User: The target is the MPN domain of UPF0758 protein Rxyl_1530 from Rubrobacter xylanophilus: VISSPADVDGLLRGRIANLDREHFVVVLLNTKNEVIEAPTISVGTLSSSLVHPREVFKPAIRASAASVVLAHNHPSGRVEPSREDREVTGRVAEAGGIIGIEVLDHVIVGEGYFSMKEHGML
The starting antibody Fv is: VH: EVQLVESGAEVKKPGSSVKVSCKASGYNFNKYVLHWVRQAPGQGLEWMGGIAAAFDIDYYAQKFQGRVTITADESTSTAYMELSSLRSEDTAVYYCARSANKKPARFDVWGQGTTVTVSS VL: QSALTQPASVSGSLGQSVTISCTGTSSDVRGLRYVSWYQQHPGKAPNLMIYEDKRDSGVSNRFSGSKSGNTASLTISGLQAEDEADYYCSSRNENNQAVFGGGTKLTVL

Backbone model:
Amino acid sequence: VISSPADVDGLLRGRIANLDREHFVVVLLNTKNEVIEAPTISVGTLSSSLVHPREVFKPAIRASAASVVLAHNHPSGRVEPSREDREVTGRVAEAGGIIGIEVLDHVIVGEGYFSMKEHGML
Amino acid sequence: EVQLVESGAEVKKPGSSVKVSCKASGYNFNKYVLHWVRQAPGQGLEWMGGIAAAFDIDYYAQKFQGRVTITADESTSTAYMELSSLRSEDTAVYYCARSANKKPARFDVWGQGTTVTVSS
Amino acid sequence: QSALTQPASVSGSLGQSVTISCTGTSSDVRGLRYVSWYQQHPGKAPNLMIYEDKRDSGVSNRFSGSKSGNTASLTISGLQAEDEADYYCSSRNENNQAVFGGGTKLTVL
Repeated sequence: VISSPADVDGLLRGRIANLDREHFVVVLLNTKNEVIEAPTISVGTLSSSLVHPREVFKPAIRASAASVVLAHNHPSGRVEPSREDREVTGRVAEAGGIIGIEVLDHVIVGEGYFSMKEHGML
Repeated sequence: EVQLVESGAEVKKPGSSVKVSCKASGYNFNKYVLHWVRQAPGQGLEWMGGIAAAFDIDYYAQKFQGRVTITADESTSTAYMELSSLRSEDTAVYYCARSANKKPARFDVWGQGTTVTVSS
Repeated sequence: QSALTQPASVSGSLGQSVTISCTGTSSDVRGLRYVSWYQQHPGKAPNLMIYEDKRDSGVSNRFSGSKSGNTASLTISGLQAEDEADYYCSSRNENNQAVFGGGTKLTVL
């Protein structure tokens, strides 16, 4: 069950925190906030021109997700979001609102974690 | 005025396909999902699928997966539903409807309906 | 897939109140999600009346909706002849897809 950004960090830290490229992962949640799946959507520098909302929501629809949490790492280990991280988040969240699969948070994992929801960015 | 206007009635033979159009006006087409809902004679409403045109995200009820294709043309604010391998059981009125932003399953505007008759 | 159960028909006299139920079948403990109600007169498209407990713009205050757990209700007070129609509830099922109830024919006596 995912109930906090710390749960997302705990789920993904061992998988992505120390990787040498940016891995963008979508955590798919059912109506009980249980994890269905957490596929990697892209590898490489995150930008709104490279991450299309379709790539996030096709797996979510296929898995019958009720909501999603976005996550990624920075190779540097720094967890503060870039401008492009915020732009991608906004665009994906807009699509989620339109189709009815809510984006609950975007969590950056590295030396610690950063929750965009907790910082008012969602 | 927000409107959804569908194409005209169709008479089709079994085994063929039909493509129904739904032209939207009076609102920003790219901010809403457009859905297709059908109703066989004397029967209830049945959701078929929908499309978020701005993001090219289409999705379908399991019953129709593989037979229905939903597309959209943003430049003309028009959605299309194509149903293939038609059978007599596909005789129905086909409605398009939009769902409100952030209010899933709230179908606030409907087209007038397109009657598709499948007869041998 | 989950189904929504409605009575096949209800009736009431002019000026009375009627209530139409909508119950999720085989649903788990989460209850109904995003419930809406539609009125459909013969030969016409459905018309949104209620989303959750809010009337759509222009809908008479004689129509009200409520929900408790796995059951939603549409109440029509002060019945008028024009209320004679089919009524459908809709919700999202456990696969996050829209589903409609089987419909209820309201007869005004």
Numbering runs sequentially along each chain, not by an antibody scheme. What does the site look like?

Model: The structures and effects described here are all model-based predictions, and none has been tested experimentally. The site is a largely helical, hydrophobic patch flanked by charges. In CDR-H2, heavy-chain F55 lies against target P53, E94, A95 and I98, heavy-chain I57 against target R54, F57 and I99, and heavy-chain Y59 against target I61. Heavy-chain V33 covers target I98 and I99, while heavy-chain K31 and D56 form salt bridges with target E94 and R54, respectively. CDR-H3 hydrogen-bonds to the target backbone at G97, and CDR-L3 does so at A65 and I99.

User: Is binding impaired by heavy-chain A100->P + light-chain N95->K + light-chain N96->V?

Model: Not at all; it's predicted to be enhanced, and this mutant becomes the parent sequence for further swaps. Light-chain V96 trades the asparagine's hydrogen bond to target A65 for faint contact with target A65, I99 and I101. Light-chain position 95 still grazes target S64. Heavy-chain P100 now brushes target I98, and its neighbour N101 gains packing there and a hydrogen bond to that residue's backbone. Proline may help shape the loop, but no single swap can be credited.

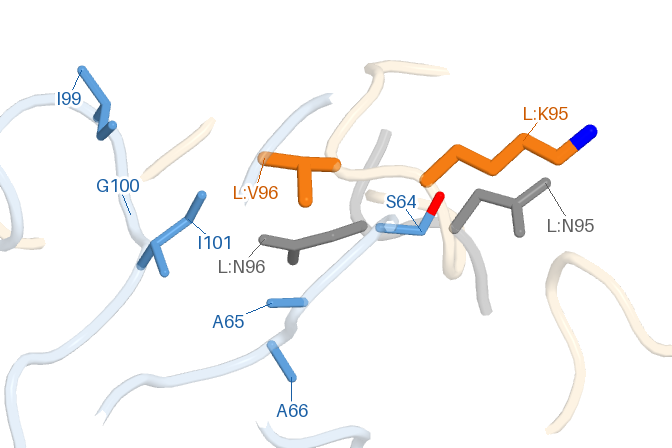
Light-chain N96->V and N95->K are shown near target S64, A65, I99 and I101, with old side chains gray, new ones orange and target residues blue. Here and below, any dashes link polar atoms that lie close in one sampled model; a bond that most other predictions lack is treated as absent in the text.

User: Does the heavy-chain K31->R + F55->K + D56->L mutant lose affinity for the target?

Model: Yes, predicted affinity falls sharply. The mutant has no reliable pose, so only the old contacts offer clues. Leucine cannot keep the salt bridge to target R54, and lysine puts a charge where a ring covered target P53, A95 and I98. Either could hurt, even if arginine still pairs with target E94.

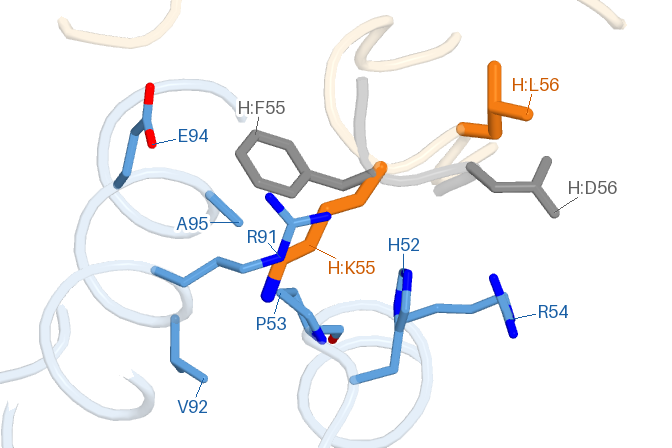
Heavy-chain F55->K and D56->L are overlaid on the parent's pose near target P53, R54, E94 and A95.

User: Does the heavy-chain Y32->M + F55->I + K102->Y mutant bind less well than the parent sequence?

Model: Yes, it's expected to bind far less well, and its placement is uncertain. In the parent, heavy-chain Y32 only skims target I98, and heavy-chain K102 meets target G97 through packing and a backbone hydrogen bond. Isoleucine is hydrophobic but may not cover the surface that the flat heavy-chain F55 ring does, though the other swaps could also contribute.

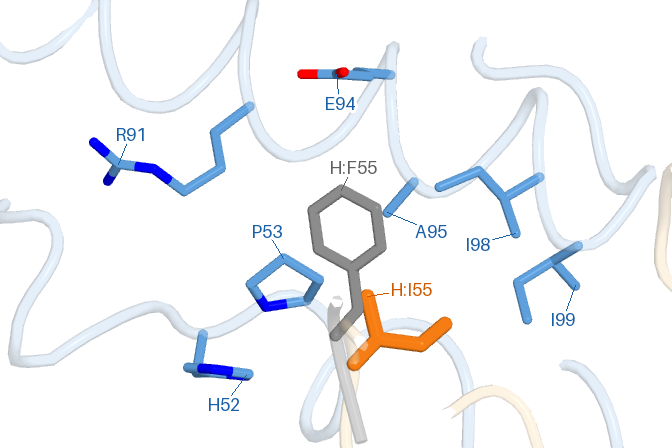
Heavy-chain F55->I is shown near target P53, E94, A95 and I98.

User: Is binding impaired by heavy-chain N101->P + light-chain K95->P?

Model: No, modelled binding is enhanced, and this is the new parent sequence. Heavy-chain P101 gives up the hydrogen bond to target I98 but still rests against it. Light-chain P95 sits more firmly on target S64 than the lysine did. Proline restricts the backbone, so one or both loops may be held closer to their bound shape.

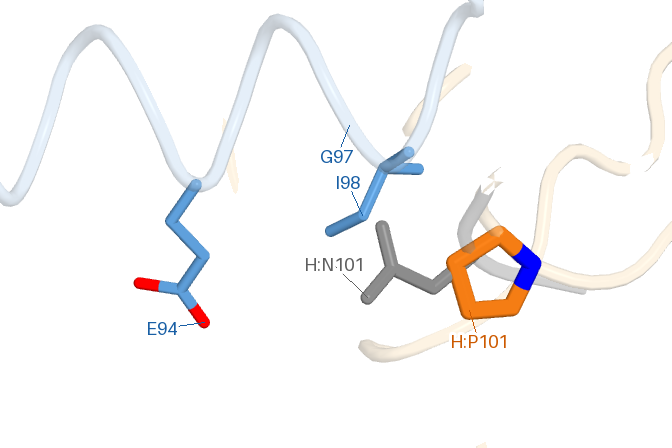
Heavy-chain N101->P is shown near target E94, G97 and I98.

User: Does the heavy-chain N30->M + D56->W + I57->A mutant lose affinity?

Model: Yes, a large loss is predicted, with no dependable pose. Heavy-chain N30 is peripheral, but D56 supplies the salt bridge to target R54, and heavy-chain I57 fits against target P53, R54, F57 and I99. Tryptophan removes the charge and alanine most of the bulk, which plausibly undermines CDR-H2's hold.

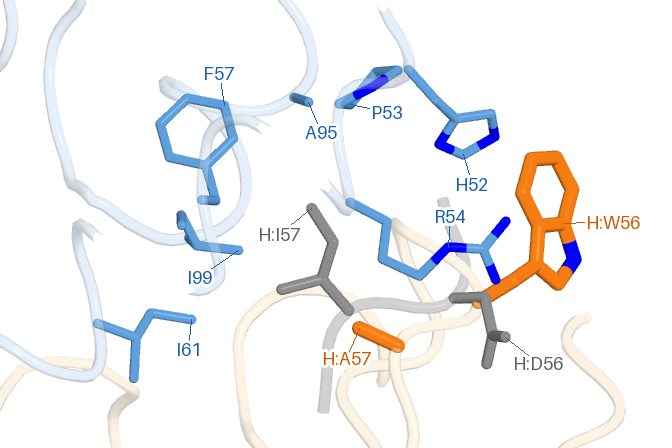
Heavy-chain I57->A and D56->W are shown near target P53, R54, F57 and I99.

User: Does the heavy-chain F55->M + I57->V + P100->Y mutant bind less well than the parent sequence?

Model: Yes, far less well in the predictions, which cannot place it with confidence. Methionine and valine keep CDR-H2 hydrophobic but alter its fit around target P53, so shape may matter as well as greasiness. Tyrosine in place of the proline beside target I98 could also disturb CDR-H3.

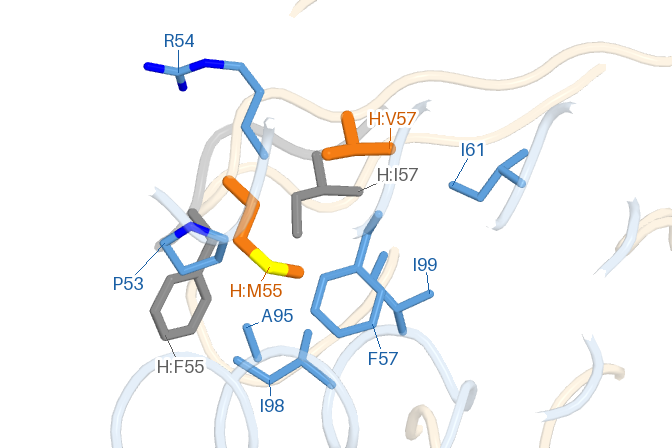
Heavy-chain F55->M and I57->V are shown near target P53, R54, F57 and I98.

User: Is binding impaired by heavy-chain Y32->R + Y59->L?

Model: Yes, computed binding is severely impaired. Like the tyrosines they replace, arginine grazes target I98 and leucine lies against target I61. Heavy-chain P101 loses its packing against target I98, but the contacts hardly explain so large a drop.

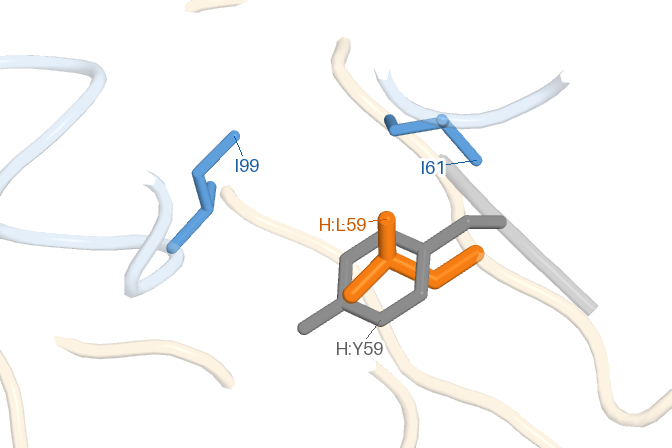
Heavy-chain Y59->L is shown near target I61 and I99.

User: Does the light-chain R92->G + P95->K mutant lose affinity?

Model: Yes, affinity is predicted to drop. Glycine loses the arginine's packing against target G100 and its hydrogen bond to that backbone, while lysine still reaches target S64. The lost contacts, a floppier CDR-L3 or both may be responsible.

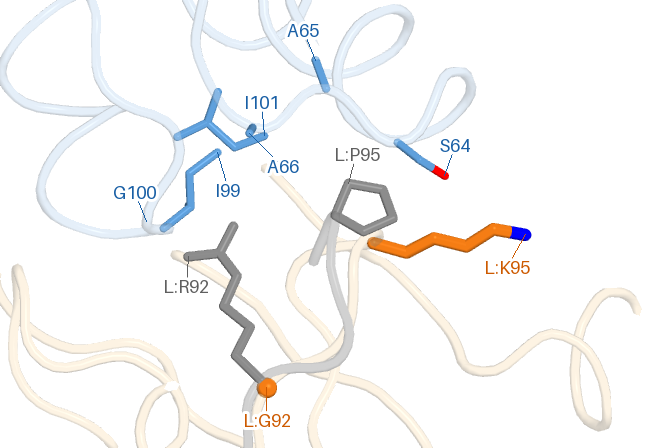
Light-chain P95->K and R92->G are shown near target S64, A65, I99 and G100.

User: Does the heavy-chain K102->G + light-chain E94->T mutant bind less well than the parent sequence?

Model: No, it's predicted to bind better, and it takes over as the parent sequence. Heavy-chain G102 loses the lysine's packing but makes backbone hydrogen bonds to target I98 as well as G97, perhaps because glycine allows a closer approach. Light-chain position 94 shifts from target T31 to S64, light-chain P95 gains target A66, and light-chain V96 gains target I61.

In exchange, heavy-chain I57 and P101 ease off target I99 and I98, respectively, and light-chain R92 loses its bond to target G100. Both loops seem to resettle, and either swap could drive the gain.

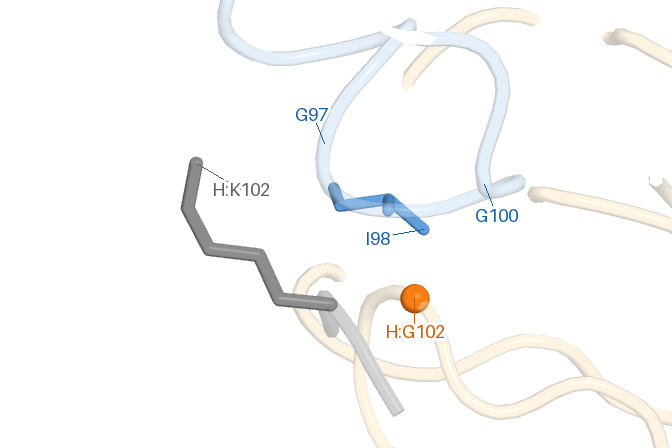
Heavy-chain K102->G is shown near target G97, I98 and G100.

User: Is binding impaired by heavy-chain Y32->L + heavy-chain F55->W + light-chain R30->N?

Model: Yes, it's predicted to be impaired. Tryptophan keeps most of the phenylalanine's contacts but misses target R91, while the other swaps alter only glancing ones. Heavy-chain P101 regains target I98, but light-chain V96 leaves target I99, and heavy-chain K31 loses its salt bridge to target E94. The larger ring may fit less neatly against that helix.

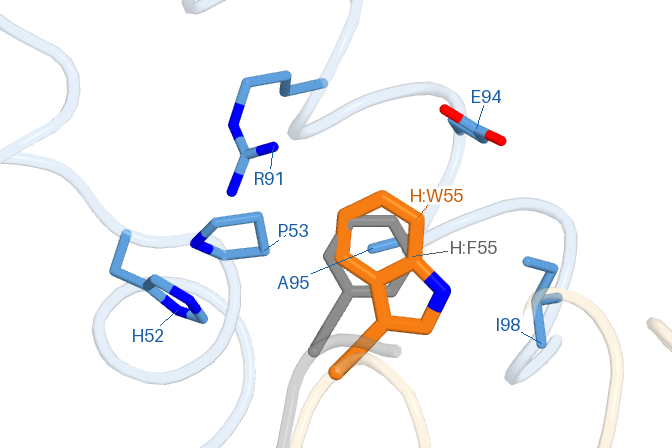
Heavy-chain F55->W is shown near target P53, R91, E94 and I98.

User: Does the heavy-chain K103->E + light-chain V29->L mutant lose affinity?

Model: No, predicted affinity is about the same, so the parent sequence stays. Neither position makes lasting contact with the target before or after, which may explain why even a charge reversal is tolerated. Light-chain V96 loses its packing against target I99 at no evident cost.

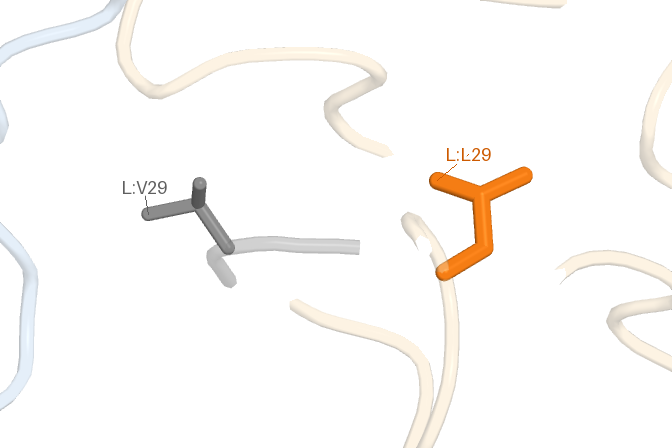
Light-chain V29->L is shown with the parent overlaid on the mutant's pose and no target residue near enough to draw.

User: Does the heavy-chain G102->Y + light-chain P95->Y mutant bind less well than the parent sequence?

Model: Yes, it's computed to bind far less well. Heavy-chain Y102 lies against target G97 and keeps that backbone bond, but loses the one to target I98. Light-chain Y95 holds target S64 without A65 and A66, and light-chain V96 leaves target I61 and I99. Older contacts with target I98, I99 and G100 return, suggesting that the loops slip back toward their earlier arrangement.

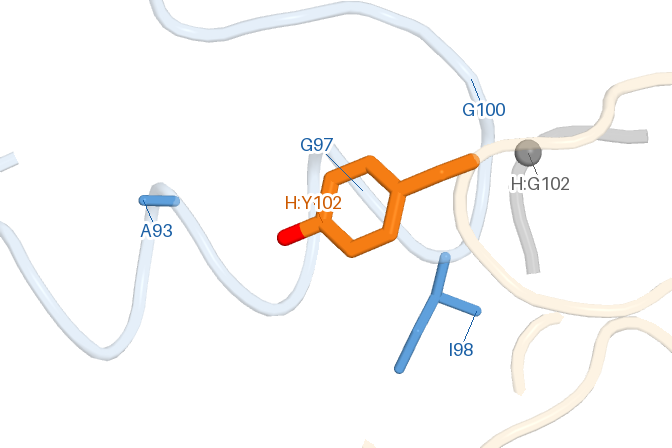
Heavy-chain G102->Y is shown near target G97, I98 and G100.

User: Is binding impaired by heavy-chain N30->T + P101->V?

Model: Yes, modelled binding is greatly impaired. Threonine skims target I98 as the asparagine did. Valine packs more closely against target I98 than proline, and heavy-chain I57 regains target I99. However, heavy-chain G102 loses its bond to target I98, and light-chain V96 comes off target I99. The proline's value may lie more in loop shape than in direct contact.

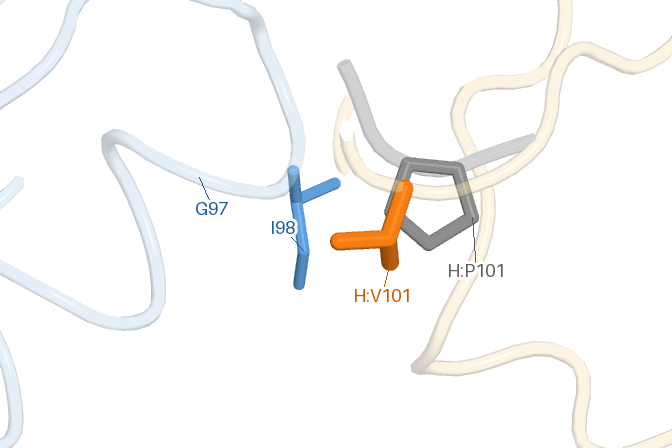
Heavy-chain P101->V is shown near target G97 and I98.

User: Does the light-chain V29->L + P95->K mutant lose affinity?

Model: Yes, a steep loss is expected. Leucine stays clear of the target, while lysine keeps target S64 but loses A65 and A66. Light-chain V96 leaves target I61 and I99, and heavy-chain G102 loses its bond to target I98, although the older contacts with target I98, I99 and G100 again return. Since light-chain V29->L is tolerated in another pairing, losing the proline is the likelier cause.

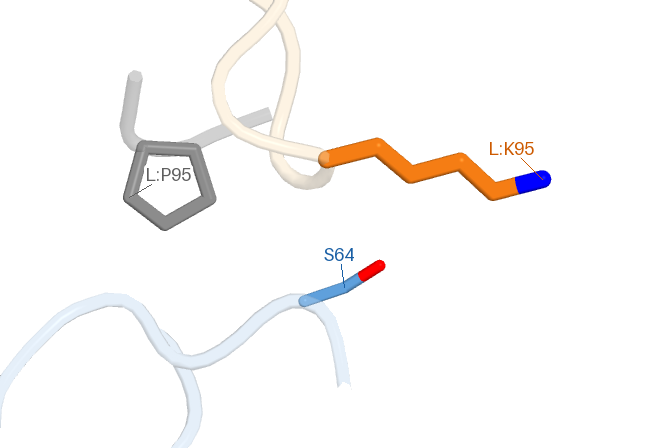
Light-chain P95->K is shown near target S64, with the parent overlaid on the mutant's pose.

User: Does the heavy-chain P101->D + light-chain R92->Q + light-chain P95->W mutant bind less well than the parent sequence?

Model: Yes, far less well by prediction. Aspartate presses against hydrophobic target I98, tryptophan trades target S64 for I101, and light-chain position 92 has no stable contact either way. A poorly placed charge or the removal of both prolines could account for the drop.

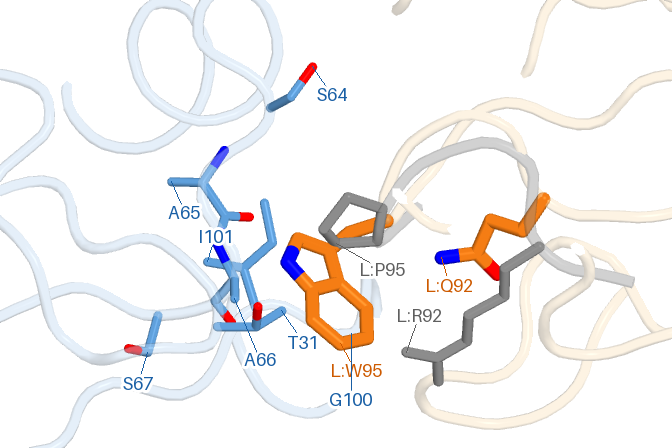
Light-chain P95->W and R92->Q are shown near target S64, A65, A66 and I101.

User: Is binding impaired by heavy-chain F55->L + light-chain P95->V?

Model: Yes, it's predicted to be heavily impaired. Leucine retains target A95 and I98 but misses P53, R91 and E94. Valine meets target A66 and I101 but leaves S64 and A65. Light-chain R33 picks up target T31, while heavy-chain G102 loses its bond to target I98. Reduced coverage at either swapped position may be to blame.

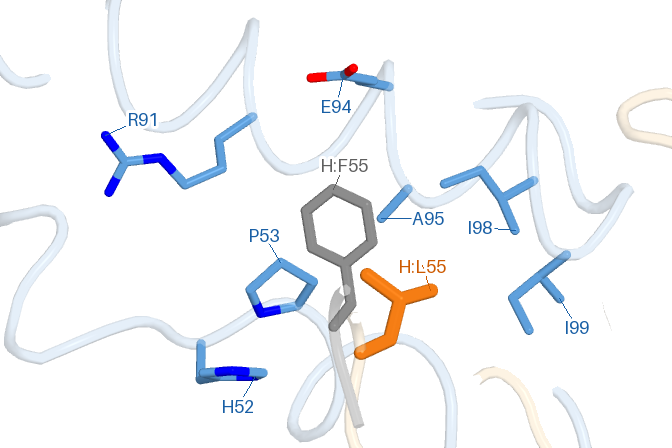
Heavy-chain F55->L is shown near target P53, R91, E94, A95 and I98.

User: Which design comes out best, and what does this target want from a binder?

Model: The best carries heavy-chain A100->P + N101->P + K102->G and light-chain E94->T + N95->P + N96->V. It is predicted to bind far better than the start, with a confidently modelled interface.
Its sequence is: VH: EVQLVESGAEVKKPGSSVKVSCKASGYNFNKYVLHWVRQAPGQGLEWMGGIAAAFDIDYYAQKFQGRVTITADESTSTAYMELSSLRSEDTAVYYCARSPPGKPARFDVWGQGTTVTVSS VL: QSALTQPASVSGSLGQSVTISCTGTSSDVRGLRYVSWYQQHPGKAPNLMIYEDKRDSGVSNRFSGSKSGNTASLTISGLQAEDEADYYCSSRNTPVQAVFGGGTKLTVL

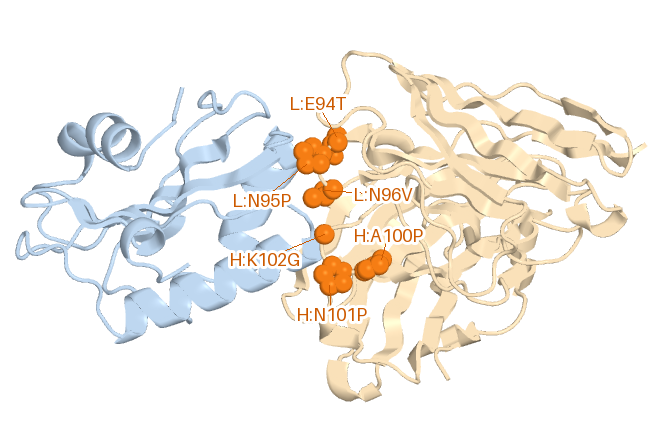
The final complex is shown with the target pale blue, the binder pale orange and side chains that differ from the start as orange spheres.

The predictions favor a closely fitted hydrophobic core: phenylalanine at heavy-chain 55 between target P53 and I98, supported by heavy-chain V33, I57 and Y59. At its edges, they favor keeping a positive charge at heavy-chain 31 for target E94 and a negative one at heavy-chain 56 for target R54.

In the CDR3 loops, they favor compact residues that set backbone shape. Heavy-chain P100, P101 and G102 appear to present the backbone to target G97 and I98. Light-chain T94 and P95 together cover target S64 to A66, while hydrophobic light-chain V96 reaches target I61, I99 and I101.

They argue against replacing heavy-chain F55, even with another hydrophobic residue, shrinking heavy-chain I57 or Y59, putting tyrosine at heavy-chain 102, or removing the new prolines. Because every mutant combines swaps, these preferences at single positions remain inferences.